# Antibody mutations at a helical site on a Gimesia DUF559 protein

The site on this DUF559 domain-containing protein from Gimesia posed a problem of mixed chemistry. Its largely helical surface placed valine, isoleucine and proline among charged and amide side chains, so a binder had to cover nonpolar patches without leaving buried polar groups unpaired.

Target sequence: MGLKKAKKKPDLESVFLKIWREVTGLPPPEREVQFHPTRKWRLDFAWLKQRVAVEIQGGTFLKGKTGHSSGVGIQRDCEKGNAATMLGWRVLHFTTQDLRKQPVQCCEQVIDLLNWRFKT

Starting antibody Fv: VH: QVQLVQSGAEVKKPGSSVKVSCKASGGSIKKNAISWVRQAPGQGLEWMGGIFPAIGYTNYAQKFQGRVTITADESTSTAYMELSSLRSEDTAVYYCAREILRVDPGTGRLSFGLEIWGQGTTVTVSS VL: QSALTQPASVSASPGQSITISCTGTSSDIGRYDYVSWYQQHPGKAPKLLIFDVSRRPSGVSHRFSGSKSGNTASLTISGLQAEDEADYYCASKVPNYSKVFGTGTKVTVL

Predicted starting complex, target first:
């Protein structure tokens, strides 16, 4: 019974995948999907056939890596988002708070997007 | 066949707490979303809150926020509801129930409904 | 979040049909297709009759049917039988994975 090494909290992407699996039972989405013909942008999670994606955005998790509070970081996020939209992607953005406080609703929103086009 | 078996009746004094258990037999509590619902004598059903142990998710009705705590113990397949600062108005039957909460393969959408209910636990709050 | 409104009581003779209304708002019944109905006999736990507005669980009689229009959901019991005498509650999903129940309807079989 030695000292247990401090286990890092799962990253937000692992948290989302666990929620998706346990709530829906559906296959996982593709991860880190490059969607642009020339730029190296990646979508955190993507359902390729439906062109639906999920981006995870945590306040404290974004701090220190991406600089989302800076003007440069915001500009890049807007350019990426606009490019995904122009290429026909529907992208949902979930924060750490969304995943913690309303995980079932997050899954509902993704499922609604996945099914919406096929019903019409 | 999953069954939900609740702990026995309790008589409590005002100001105390009660903790009601709800054991899933024939299955695991971890894969279940469990709701707690109460019914005062001669009154209707009232949703108190719920838990989904597999994702560590708990939600409470605003009326009970701050007085209710819902937990689960996966090793014993048991969910718990604790209500503190009891008053005479908390005299009721307390039910646990399992939520459907699954994707219907035909529609591709989530379904909701309290499909399996415990037998109920009577809590009487009197001086 | 206020309880959903149901009539306090409904009565009919055996063989007749009855309909129980459940009126909410654009934030619950009007927003979601997640209405459920429960039957409760005296001294017993509730039993799920209808979920997702109109779907019946396995083992529930086809005499029970559900529908909704706007902010009002309805449960219809056709071919009323003595054992249908019970209390009936609707419920709806509300935002943030919460639920709200209706006020309840006592059904009396004459």
């Amino acid at each position: 019974m030695g000292l247990k090494k401090a286990k890092k909290k799962p990253d937000l992407e692992s948290v989302f995948l666990k929620i998706w699996r346990e709530v829906t039972g559906l296959p996982p989405p593709e991860r880190e999907v490059q969607f642009h013909p020339t730029r190296k942008w990646r979508l955190d999670f993507a359902w390729l056939k439906q062109r639906v994606a999920v981006e995870i955005q945590g306040g404290t998790f974004l701090k220190g890596k991406t600089g989302h509070s800076s003007g440069v970081g915001i500009q890049r996020d807007c350019e990426k988002g606009n490019a995904a939209t122009m290429l026909g992607w529907r992208v949902l953005h979930f924060t750490t708070q969304d995943l913690r406080k309303q995980p079932v609703q997050c899954c509902e929103q993704v499922i609604d997007l996945l099914n919406w086009r096929f019903k019409t | 066949q999953v069954q939900l078996v609740q702990s026995g009746a309790e008589v409590k004094k005002p100001g105390s707490s009660v903790k009601v258990s709800c054991k899933a037999s024939g299955g695991s509590i971890k894969k279940n979303a469990i709701s707690w619902v109460r019914q005062a004598p001669g009154q209707g059903l009232e949703w108190m809150g719920g838990i989904f142990p597999a994702i560590g998710y708990t939600n409470y009705a605003q009326k009970f926020q701050g007085r209710v705590t819902i937990t689960a113990d996966e090793s014993t397949s048991t969910a718990y509801m604790e209500l503190s600062s009891l008053r005479s108005e908390d005299t009721a039957v307390y039910y646990c129930a399992r939520e459907i909460l699954r994707v219907d393969p035909g529609t591709g959408r989530l379904s909701f409904g309290l499909e399996i209910w415990g037998q109920g636990t009577t809590v009487t709050v009197s001086s | 979040q206020s309880a959903l409104t149901q009539p306090a009581s409904v009565s009919a003779s055996p063989g007749q049909s009855i309909t129980i209304s459940c009126t909410g708002t654009s934030s619950d019944i009007g927003r979601y297709d997640y209405v459920s109905w429960y039957q409760q006999h005296p001294g017993k736990a509730p039993k799920l009759l209808i979920f997702d507005v109109s779907r019946r669980p396995s083992g529930v009689s086809h005499r029970f049917s559900g529908s909704k229009s706007g902010n009002t959901a309805s449960l219809t019991i056709s071919g009323l039988q003595a054992e249908d005498e019970a209390d009936y509650y609707c419920a709806s999903k509300v935002p943030n994975y919460s639920k709200v129940f209706g006020t309840g309807t006592k059904v009396t079989v004459l």

All structures and changes in binding were computed, and none was measured. Residues were numbered sequentially along each chain, without an antibody numbering scheme. Each mutant was made from the running best and compared with it.

## Heavy-chain F52V/A54Y

Heavy-chain F52V/A54Y probably left the antibody binding far less tightly, according to the prediction. In the starting CDR-H2, F52 lay against target E22 and V23, and A54 against E22. The mutant could not be placed reliably, so its contacts were unknown. Tyrosine may have crowded the target helix while valine covered less of it, but the two effects could not be separated. The starting design was kept.

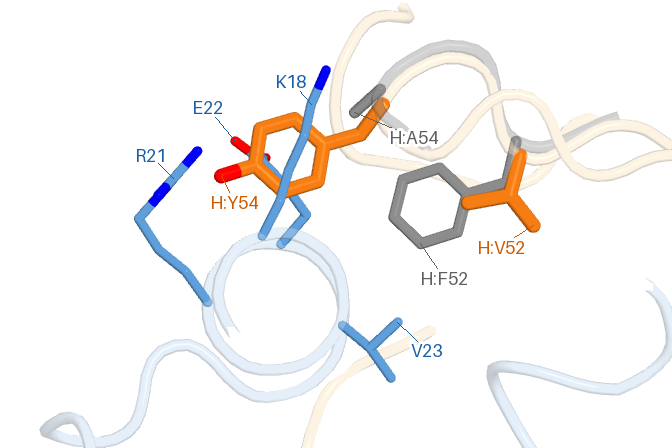
Heavy-chain F52V/A54Y is overlaid on the earlier pose near target K18, R21, E22 and V23, with old side chains gray, new ones orange and target residues blue. Throughout, dashed lines are the polar contacts of just the one model drawn; only those that persist from model to model count as bonds in the text.

## Heavy-chain G108R and light-chain K93R

In predicted binding, heavy-chain G108R with light-chain K93R was about on par with the running best. Heavy-chain residue 108 still hydrogen-bonded to target N115 through its backbone, and light-chain R93 preserved the salt bridge that lysine had made with target E108. A positive charge of either shape appeared to suit that glutamate. The pair was not adopted.

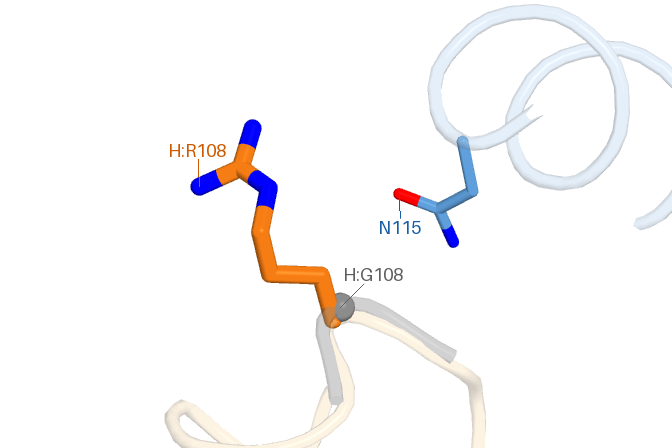
Heavy-chain G108R is shown beside target N115.

## Heavy-chain K31N/F52Y

Modelling placed heavy-chain K31N/F52Y far below the running best. Heavy-chain K31 had formed a salt bridge with target E22, while F52 covered target E22 and V23. No dependable pose emerged for the mutant, which was discarded. Asparagine removed a complementary charge, and tyrosine may have brought a hydroxyl onto nonpolar surface, though neither was tested alone.

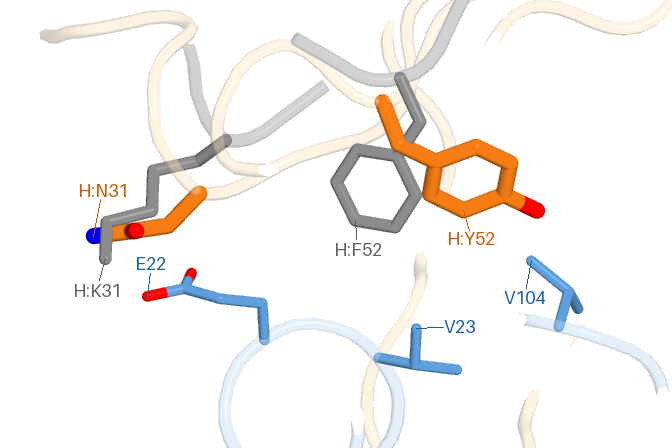
Heavy-chain K31N/F52Y is shown with target E22, V23 and V104.

## Heavy-chain A54S/L110R

For heavy-chain A54S/L110R, binding was expected to fall sharply. Heavy-chain A54 had touched target E22, and L110 in CDR-H3 had rested on target V23, E108 and I111. The mutant's placement was uncertain. Although arginine could in principle pair with the glutamate, burying its charge against valine and isoleucine was plausibly costly, and the more polar serine may also have contributed. Neither mutation was kept.

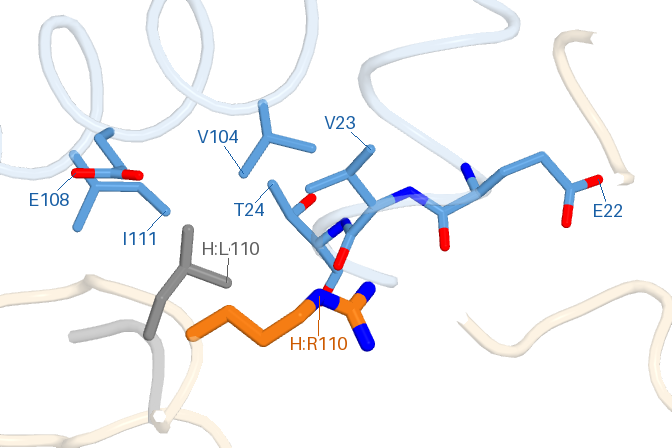
Heavy-chain L110R is overlaid on the earlier pose among target V23, V104, E108 and I111.

## Heavy-chain A54D/L101M

The next mutant, heavy-chain A54D/L101M, was predicted to hurt binding severely. The original alanine had contacted target E22 and the leucine target V104, but the new complex could not be modelled with confidence. Repulsion between aspartate and target E22 was a reasonable explanation, with methionine's share unknown. The starting design remained the running best.

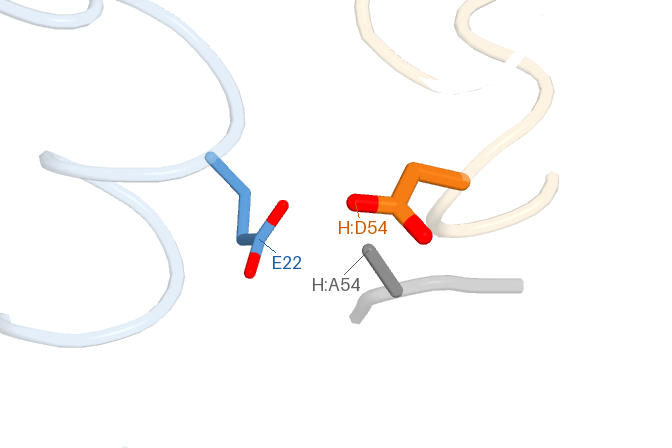
Heavy-chain A54D is shown beside target E22.

## Heavy-chain G56D and light-chain N96T

Heavy-chain G56D with light-chain N96T probably tightened binding, as modelled. Heavy-chain G56 had made no consistent contact, whereas aspartate grazed target K18. Light-chain residue 96 only brushed target Q102 and Q105, both before and after. Attraction between aspartate and lysine may have helped, but such marginal contacts did not clearly explain the gain. Both mutations were carried forward.

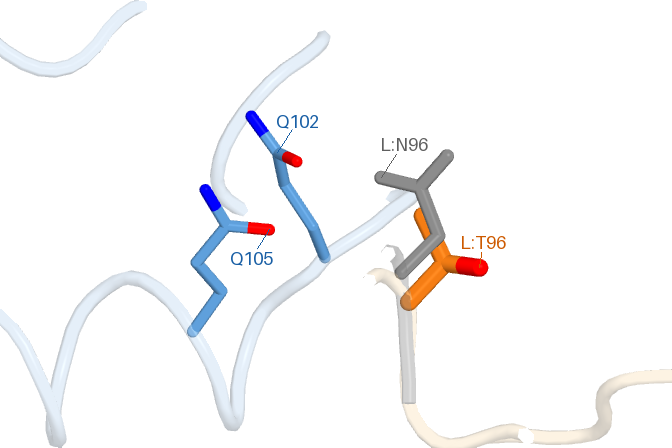
Light-chain N96T is shown with target Q102 and Q105.

## Heavy-chain F52L/G108R

In computed binding, heavy-chain F52L/G108R was superior to the running best. Leucine only skimmed target V23 and V104, where phenylalanine had packed against E22 and V23. Arginine kept the backbone hydrogen bond to target N115 but approached the like charge of target R117. Elsewhere, heavy-chain I55 gained contact with target K18, while heavy-chain K31, L101 and F112 lost their contacts with target E22, V104 and E108, respectively.

These changes, mostly losses, did not account for the improvement. The earlier neutral result involving G108R hinted at a role for F52L without isolating it. Both mutations entered the running best.

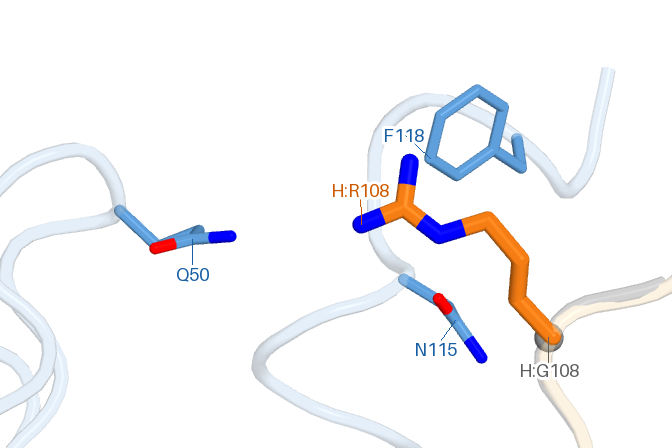
Heavy-chain G108R is shown with target Q50, N115 and F118.

## Heavy-chain Y57S and light-chain Y97I

The prediction put heavy-chain Y57S with light-chain Y97I below the running best. Heavy-chain Y57 had hydrogen-bonded to the backbone of target K101 and lain against K101 and P103, whereas serine scarcely reached target R100 and P103. Light-chain I97 retained only a trace of tyrosine's contact with target V104, although heavy-chain L101 regained that valine. Serine seemed too short to replace either the ring's packing or its distant hydroxyl, but both mutations could have mattered. The mutant was set aside.

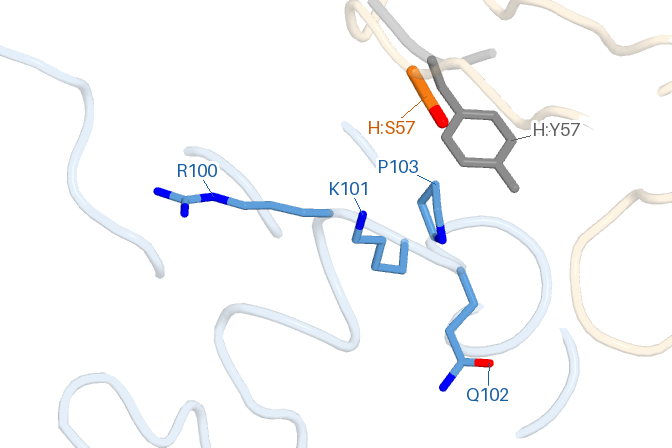
Heavy-chain Y57S is shown with target R100, K101, Q102 and P103.

## Heavy-chain I55T/R109L

For heavy-chain I55T/R109L, the model expected a steep drop in binding. Heavy-chain I55 had nestled among target K18, I19, E22 and P103, and heavy-chain R109 had formed a salt bridge with target D112. No trustworthy pose was obtained. Threonine offered less nonpolar surface and leucine no charge, so two separate anchors may have been weakened at once. Neither mutation was retained.

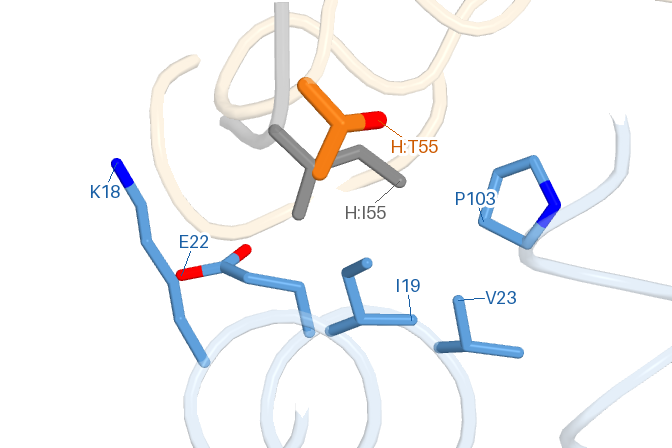
Heavy-chain I55T is shown among target K18, I19, E22, V23 and P103.

## Heavy-chain R108A and light-chain Y97G

Heavy-chain R108A was then paired with light-chain Y97G, and predicted binding suffered greatly. Neither new residue held a stable contact, so the heavy-chain backbone bond to target N115 and the light-chain packing against target V104 both disappeared. Heavy-chain F112 also left V104, and heavy-chain Y57 exchanged its hold on target K101 for contact with that valine. Heavy-chain K31 recovered its salt bridge with target E22.

Replacing a ring with flexible glycine may have loosened the packing around target V104, although alanine's part remained unresolved. The running best was unchanged.

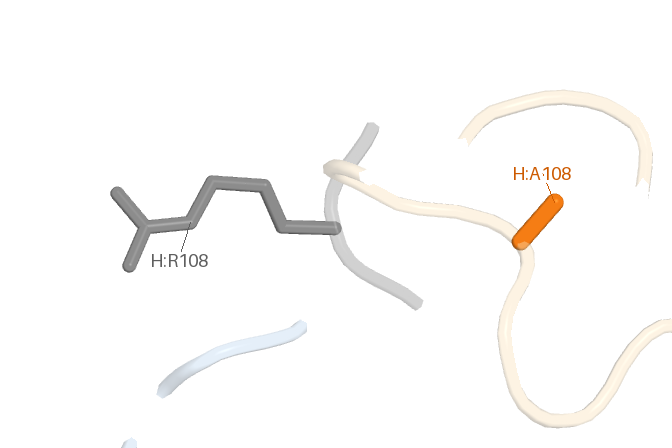
Heavy-chain R108A is shown with the old binder overlaid on the new pose and no target residue near enough to draw.

## Light-chain T96D/Y97I

Light-chain T96D/Y97I probably left the antibody binding more tightly, by the model's estimate. In the running best, light-chain T96 had no persistent contact. Aspartate settled against target Q102, P103 and V104 and hydrogen-bonded to the backbone of V104 and Q105, while light-chain I97 maintained packing against V104. Light-chain Y34 gained a hydrogen bond and packing with target E108, light-chain P95 met target Q105, and heavy-chain R108 no longer lay near target R117.

Target V104 and Q105 sat at the start of a helix, where exposed backbone NH groups commonly favor a short carboxylate. Such capping was a plausible source of the gain, though T96D was not tested alone. Both mutations were carried forward.

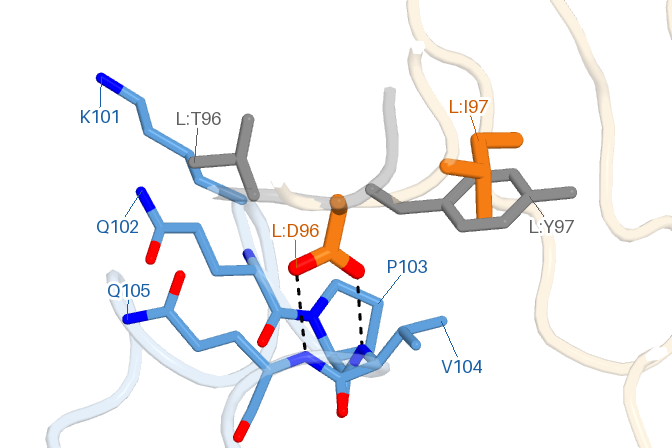
Light-chain T96D/Y97I is shown with target K101, Q102, P103, V104 and Q105.

## Heavy-chain A54H and light-chain D96Y

In modelled binding, heavy-chain A54H with light-chain D96Y was far inferior to the running best. Heavy-chain A54 had touched target E22 and bonded through its backbone to target K18; histidine stayed against E22 and bonded to that residue's backbone instead. Light-chain Y96 gave up aspartate's bonds to the helix start, lying along target Q105, E108 and Q109 and hydrogen-bonding to D112.

The pose shifted. Heavy-chain I55 lost target K18 and I19, and heavy-chain Y57 lost its bond to target K101. New contacts, including heavy-chain R102 against target V104 and E108, apparently did not compensate. Either larger side chain could have displaced the antibody, and neither was kept.

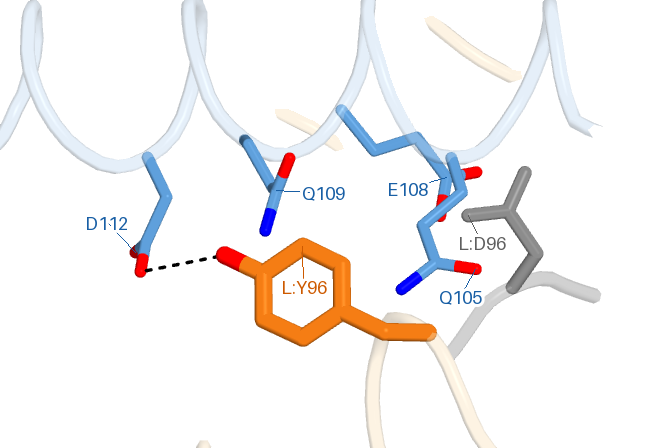
Light-chain D96Y is shown near target Q105, E108, Q109 and D112, with the old binder overlaid on the new pose.

## Heavy-chain A54Q/R108Y

Computation ranked heavy-chain A54Q/R108Y below the running best. Glutamine preserved alanine's contacts with target K18 and E22. Tyrosine kept the backbone bond to target N115 and added packing against target L26, W47 and L114. However, heavy-chain R109 lost its salt bridge with target D112, heavy-chain L110 moved from target V23 to T24, and heavy-chain Y57 stopped packing against target K101. These disturbances seemed to outweigh the added surface, and the mutant was dropped.

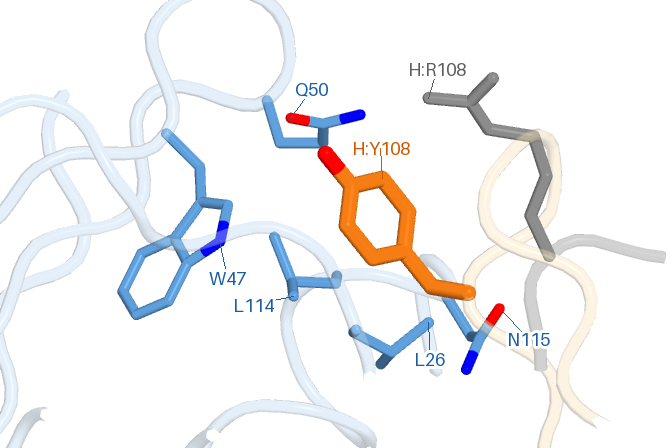
Heavy-chain R108Y is shown near target L26, W47, L114 and N115, with the old binder overlaid on the new pose.

## Heavy-chain I55Y and light-chain P95E

For heavy-chain I55Y with light-chain P95E, binding was expected to fall substantially. Tyrosine still met target K18 and I19 and added a bond to the I19 backbone, but it lost isoleucine's contacts with E22 and P103. Glutamate replaced proline's packing against target Q105 with a glancing contact at Q102. Packing against target E108 passed from light-chain Y34 to heavy-chain L110. Isoleucine may have bridged the two target helices better, and proline may have braced CDR-L3, so the cause remained ambiguous. Both original residues stayed.

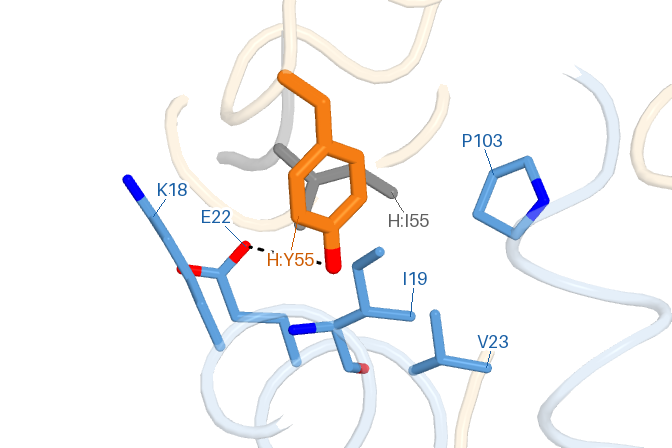
Heavy-chain I55Y is shown among target K18, I19, E22, V23 and P103.

## Heavy-chain V103I/R108L

Heavy-chain V103I/R108L made essentially no difference to predicted binding. Isoleucine covered target T24 and L26 as valine had, and leucine retained the backbone bond to target N115. That bond had now appeared with glycine, arginine, tyrosine and leucine, though not in the alanine mutant, suggesting that it depended more on loop placement than on side-chain identity. The mutations were not adopted.

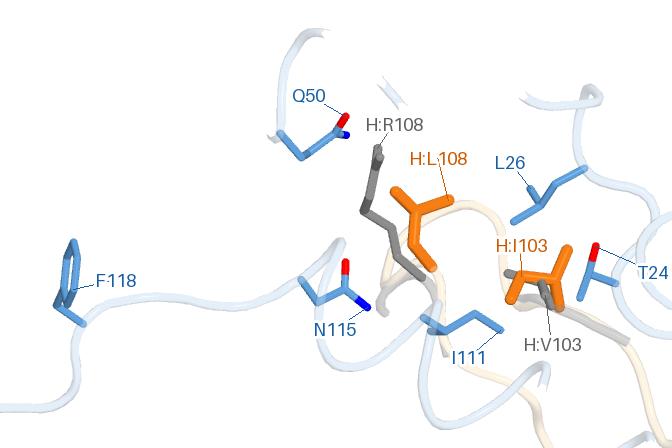
Heavy-chain V103I/R108L is shown with target T24, L26, I111 and N115.

## The resulting design

The best design overall carried heavy-chain F52L/G56D/G108R and light-chain N96D/Y97I. Its predicted binding was far better than that of the starting antibody, and its interface was modelled with confidence.

Final sequence: VH: QVQLVQSGAEVKKPGSSVKVSCKASGGSIKKNAISWVRQAPGQGLEWMGGILPAIDYTNYAQKFQGRVTITADESTSTAYMELSSLRSEDTAVYYCAREILRVDPGTRRLSFGLEIWGQGTTVTVSS VL: QSALTQPASVSASPGQSITISCTGTSSDIGRYDYVSWYQQHPGKAPKLLIFDVSRRPSGVSHRFSGSKSGNTASLTISGLQAEDEADYYCASKVPDISKVFGTGTKVTVL

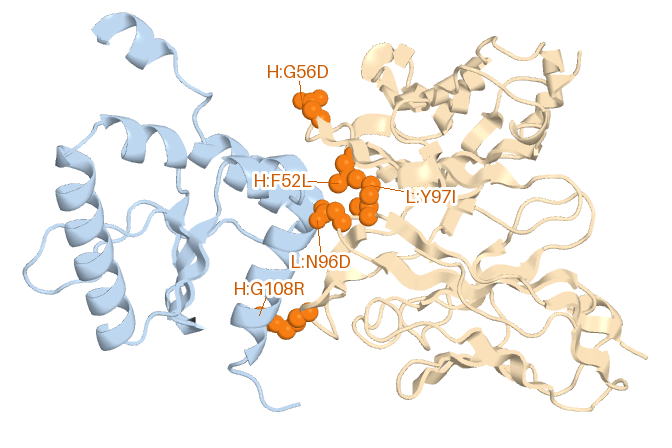
The whole final complex is shown with the target pale blue, the binder pale orange and side chains that differ from the start as orange spheres.

## What the predictions favored

Because mutations came in pairs, preferences at single positions remained inferences. The predictions favored aliphatic side chains over the target's nonpolar patches: heavy-chain I55 spanning target I19 and P103, heavy-chain L110 on target V23 and I111, and valine or isoleucine at heavy-chain 103 against target T24 and L26. Heavy-chain F112 and light-chain I97 covered target V104.

Around this core, they favored well-placed polar partners. These were light-chain D96 at the backbone of target V104 and Q105, heavy-chain Y57 at the backbone of target K101, heavy-chain R109 opposite target D112, and light-chain Y34 with a positive residue at light-chain 93 beside target E108. Heavy-chain 108 accepted several side chains while its backbone reached target N115.

Alanine was the safest choice at heavy-chain 54, since every mutant replacing it was predicted to bind less well. The predictions also argued against a charge at heavy-chain 110, threonine or tyrosine at heavy-chain 55, very small residues at heavy-chain 57 or light-chain 97, and a bulky ring at light-chain 96. Added contacts brought no predicted benefit in the mutants that also gave up the backbone bonds around target K101 to Q105 or the salt bridge to target D112.